User: This site on a Planctomycetota gamma-glutamylcyclotransferase mixes acidic side chains, arginines and hydrophobic patches. How can a nanobody cover the greasy parts while satisfying the charges?

Target: MKPLLAVYGLLRRGERLSGILRESRLLETTTLPGFDLYDLGDYPAAVPGTGGITVEVYELPGDSLLALLDEAEGVHEVPPLYRRERVGEWHLYLYARPLVGSPRIPSGDWLA

Starting nanobody: QVQLVESGGGLVQAGGSLRLSCAASERTYIIFNMGWFRQAPGKEREFVAAISVRGKRIDYADSVKGRFTISRDNNKNTISLQMNSLKPEDTAVYYCAARVVKAFSTKEEKYDHWGQGTQVTVSS

Advisor: The starting design divides the work: CDR1 covers target L17 and I20, CDR2 surrounds target D42, and CDR3 pairs with target E73 and E77. Numbering is sequential along each chain, not by an antibody scheme. Every structure and outcome here is predicted, not measured.

User: Binder S52 hydrogen-bonds to target D42. Tell me whether S52->D leaves binding better or worse.

Advisor: Worse, by prediction. D52 puts a negative charge beside target D42, which loses its backbone hydrogen bonds from binder R54 and G55. Repulsion is the likely cause. The starting design remains the baseline.

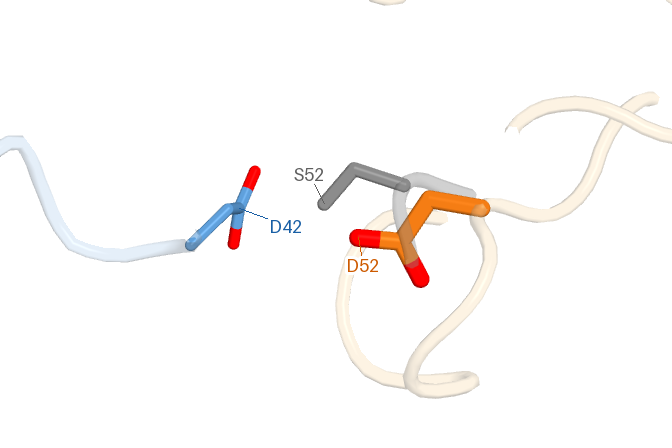
S52->D beside target D42, with the old side chain gray, the new one orange and target residues blue. In every panel, a dashed line is a polar contact in that particular model; only those that persist from model to model count as bonds in the text.

User: Binder K56 rests against target G41 and D42. Would you keep K56->R or drop it?

Advisor: Either way; predicted binding hardly shifts. Arginine, also long and positive, touches the same residues. K56 stays.

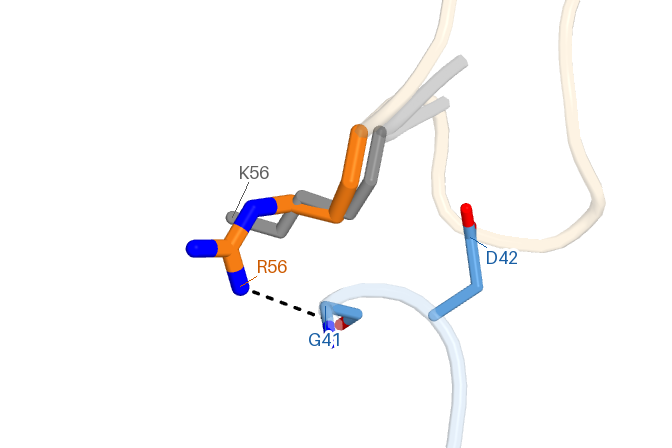
K56->R with target G41 and D42.

User: Binder F32 touches target L17 and A72, R54 meets target G41, D42 and W110, and R99 pairs with target E77. Is F32->Y/R54->W/R99->K a help, a hindrance or neither?

Advisor: A large predicted hindrance. No reliable bound arrangement emerges, so contacts cannot show which swap is responsible.

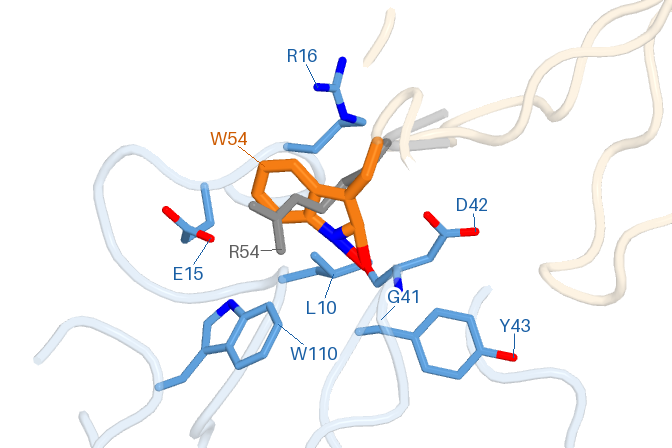
R54->W among target residues including R16, D42 and W110.

User: Binder G55 bonds to target D42 through its backbone. What do you expect from changing it along with F32 and K56, in F32->L/G55->L/K56->T?

Advisor: Probably much diminished binding, with no dependable placement on the target. Glycine may permit a turn that leucine strains, but this trial does not isolate it.

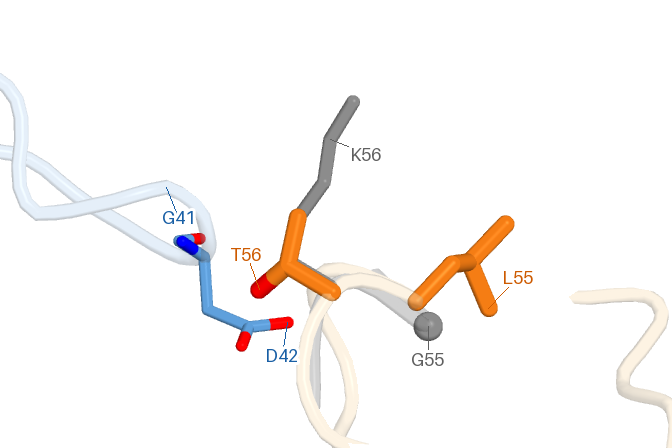
K56->T and G55->L laid onto the earlier pose, near target G41 and D42.

User: Binder I31 has no steady target contact. Might I31->N bind more poorly?

Advisor: No; it is expected to bind better, and becomes the baseline. N31 lies against target R16 and hydrogen-bonds to its side chain and backbone, so the amide plausibly puts an idle position to work. Binder E26 also gains a salt bridge to target R22, although binder K102 loses some contacts.

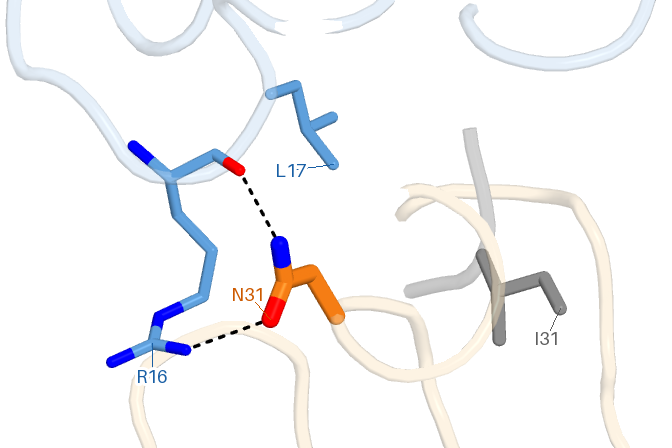
I31->N near target R16 and L17, with the old binder laid onto the new pose.

User: Binder F32 now touches target L17, I20 and A72. Does F32->L give better affinity than the baseline?

Advisor: No, predicted affinity is about equal. L32 retains only target A72, while binder Y29 settles against target G19 and I20, perhaps compensating. The baseline is unchanged.

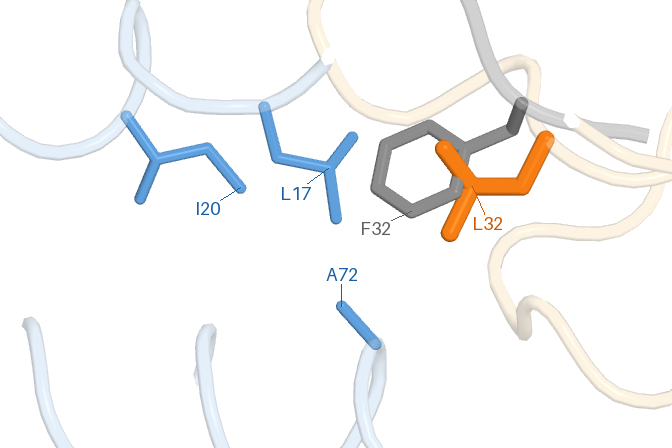
F32->L with target L17, I20 and A72.

User: Binder V101 leans on target E77. Does V101->S leave binding better or worse?

Advisor: Better, as modelled, and it carries forward. S101 hydrogen-bonds to the backbone of target E71. A small hydroxyl probably suits this acidic edge better than valine's methyl groups.

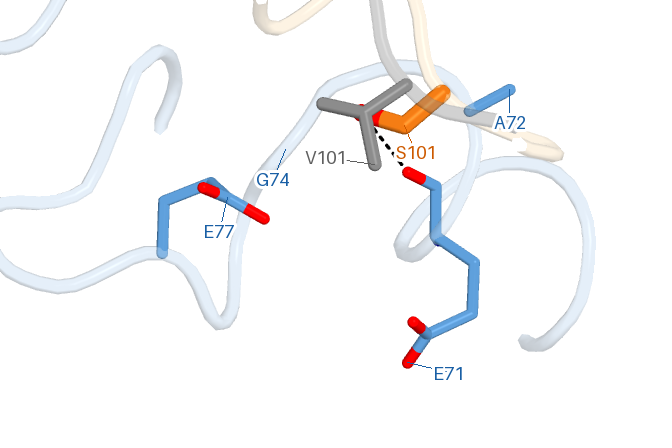
V101->S with target E71, A72, G74 and E77.

User: Binder T28 grazes target G19, I20 and R22, F32 covers its hydrophobic patch, and K107 has no steady contact. Keep or drop T28->S/F32->L/K107->E?

Advisor: Keep it as the baseline; predicted binding improves. S28 brushes target R16, L32 touches target L17 and A72, and E107 has no steady partner. Binder Y29 gains a backbone hydrogen bond to target R16 and contact with G19 and I20, while binder N31 loses some hold on that arginine and binder R54 leaves target W110. CDR1 may sit better, but this trial credits no single swap.

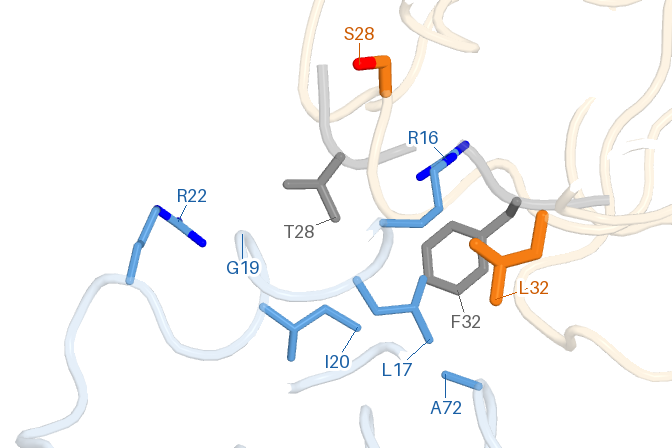
F32->L and T28->S with target R16, L17, G19, I20, R22 and A72.

User: Binder R57 skims target D42, V100 touches target E71, and A103 touches target E77. What is your verdict on R57->H/V100->W/A103->H?

Advisor: A major hindrance, by prediction. W100 reaches target I20, L68, E71 and A72, H103 hydrogen-bonds to target E77, and H57 stays peripheral. Binder N31 loses its backbone bond to target R16, and binder K102 leaves target L81. The contacts do not readily explain so large a decline.

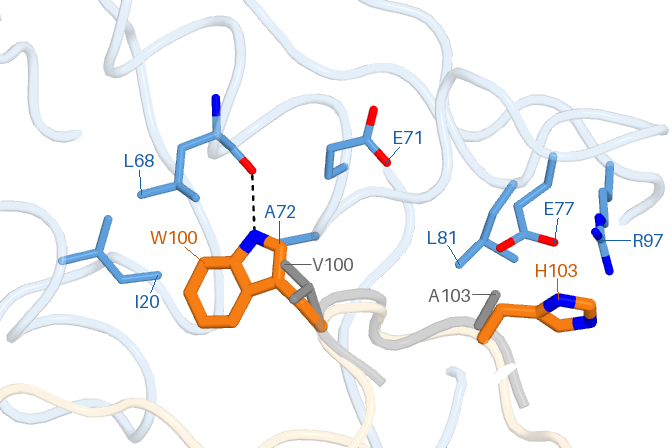
V100->W and A103->H among target residues including I20, L68, E71 and E77.

User: Binder L32 touches target L17 and A72, and R54 meets target L10, G41 and D42. Binder K102 pairs with target E73 amid Y43, L81 and Y82. What is the expected outcome of L32->I/R54->M/K102->R?

Advisor: Probably unchanged binding, so the baseline stands. I32 and R102 preserve their predecessors' contacts. M54 loses the bond to target G41 but keeps its backbone bond to D42 and touches L10 and R16, suggesting that its charge is dispensable in this combination.

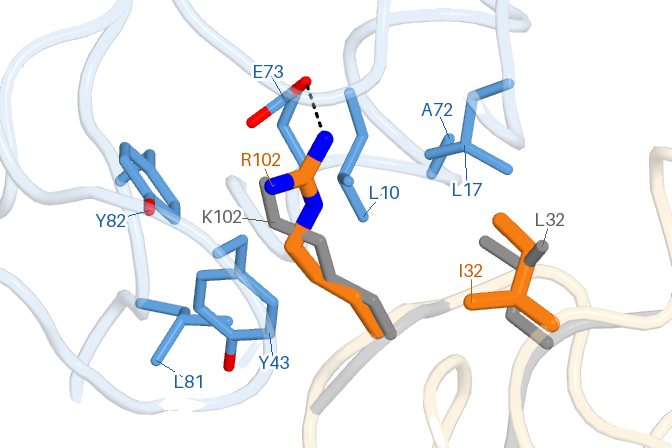
K102->R and L32->I among target residues including L17, Y43, A72 and E73.

User: Binder S52 bonds to target D42, V53 nestles against target L10, D42 and Y43, and V100 touches target E71. Might S52->R/V53->N/V100->Y bind more poorly?

Advisor: Yes, far poorer binding is expected. R52 lies against target D42 but hydrogen-bonds to Y43 instead, N53 and Y100 make only glancing contact, and binder Y29 loses several interactions. A disturbed CDR2 fit may contribute.

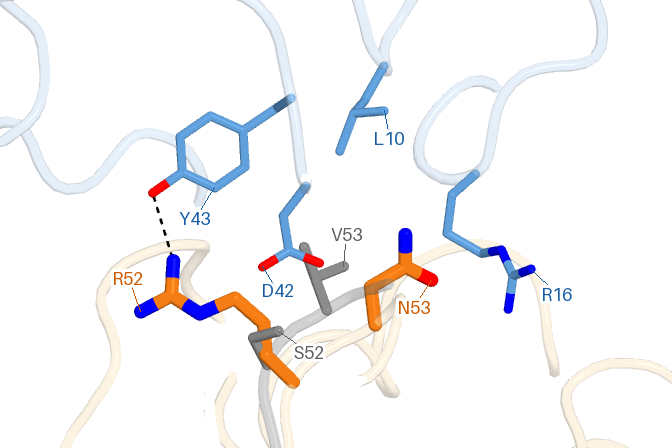
V53->N and S52->R with target L10, R16, D42 and Y43.

User: Does changing only that nestled valine, V53->K, give better affinity?

Advisor: No, much poorer predicted affinity, with no trustworthy complex. Lysine may be too long for this spot and would bring positive charge near target R16.

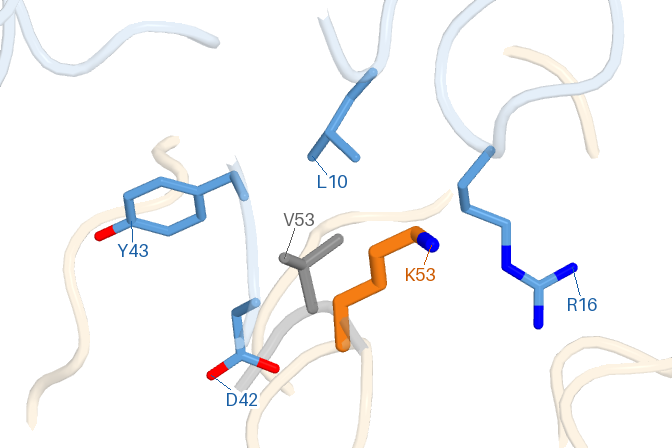
V53->K with target L10, R16, D42 and Y43.

User: Binder Y29 spans target R16, G19, I20 and R22, L32 touches target L17 and A72, and G55 bonds to target D42. Is Y29->W/L32->F/G55->I better or worse?

Advisor: Far worse, by prediction, and its placement is uncertain. Both trials replacing G55 fare badly, which hints that the turn needs glycine, but both include other swaps.

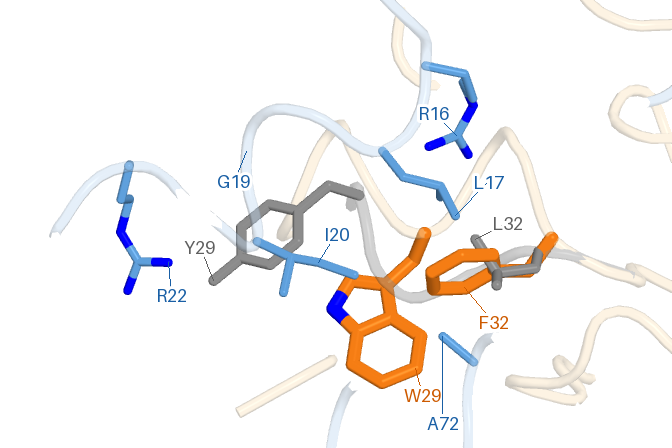
Y29->W and L32->F laid onto the earlier pose, near target residues including R16, I20 and A72.

User: Would you keep or drop L32->F alone, at that contact with target L17 and A72?

Advisor: Drop it; predicted binding suffers. F32 adds target I20, but binder Y29 and N31 lose their backbone bonds to target R16. Since these two side chains perform alike earlier, leucine's advantage seems to depend on the intervening swaps.

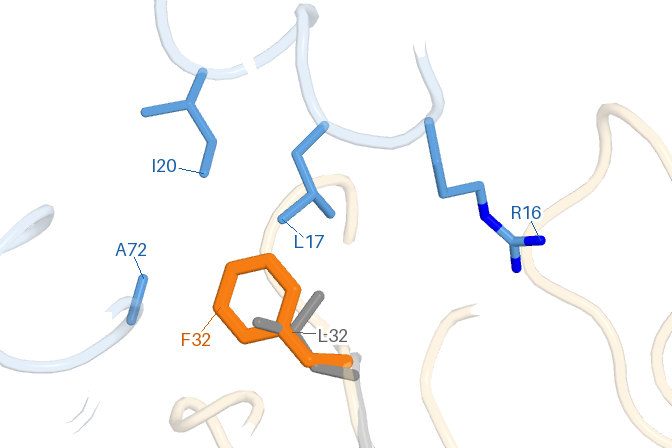
L32->F with target R16, L17, I20 and A72.

User: Binder S28 brushes target R16, while binder R99 forms a salt bridge with target E77, which binder K110 grazes. Does S28->A/R99->F/K110->Y help, hinder or do neither?

Advisor: It is predicted to hinder greatly, leaving no convincing bound structure. Removing two positive charges near target E77 is a plausible cause, though not an isolated one.

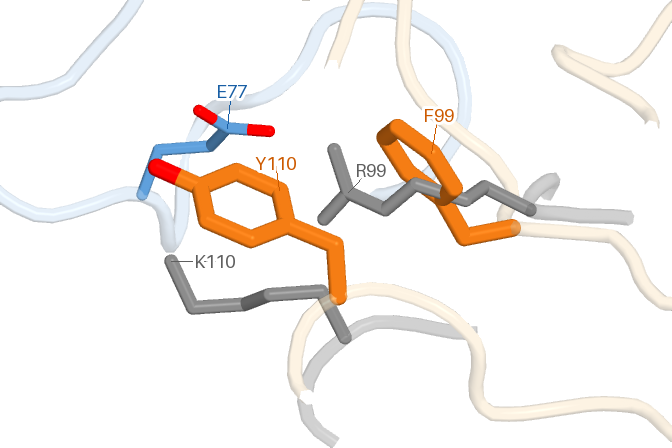
K110->Y and R99->F with target E77.

User: In the current baseline, binder S101 only lightly touches target E71, A72, G74 and E77. What do you expect from S101->R?

Advisor: Probably greatly diminished binding, with no reliable pose. Despite the nearby acids, arginine likely lacks room.

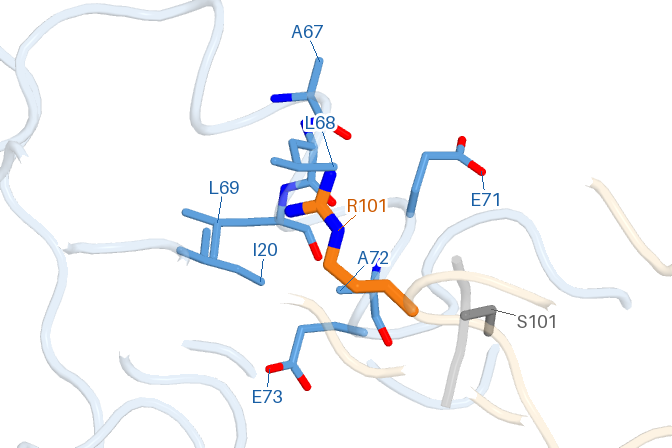
S101->R laid onto the earlier pose, near target residues including L68, E71, A72 and E73.

User: Which design comes out best?

Advisor: The one carrying T28->S/I31->N/F32->L/V101->S/K107->E. It is predicted to bind far better than the start, with a confidently modelled interface.

Final nanobody: QVQLVESGGGLVQAGGSLRLSCAASERSYINLNMGWFRQAPGKEREFVAAISVRGKRIDYADSVKGRFTISRDNNKNTISLQMNSLKPEDTAVYYCAARVSKAFSTEEEKYDHWGQGTQVTVSS

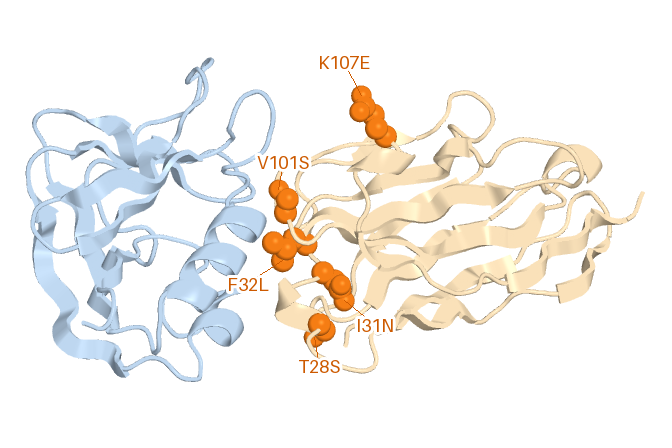
The final complex, with the target pale blue, the binder pale orange and side chains that differ from the start as orange spheres.

User: What does this target want from a binder?

Advisor: In CDR1, the predictions favor Y29 over target G19 and I20, a polar N31 beside target R16, and an aliphatic residue at 32 against target L17 and A72.

In CDR2, they favor surrounding target D42 with the S52 hydroxyl and the backbone of binder residues 54 to 56, with a compact hydrophobic V53 and probably glycine at 55.

In CDR3, they favor a small polar residue at 101, lysine or arginine at 102 for target E73, and probably a positive R99 for target E77.

They argue against an acid at binder position 52 and long, positive side chains at 53 or 101. Extra aromatic bulk also deserves caution, since it can add contacts while predicted binding falls.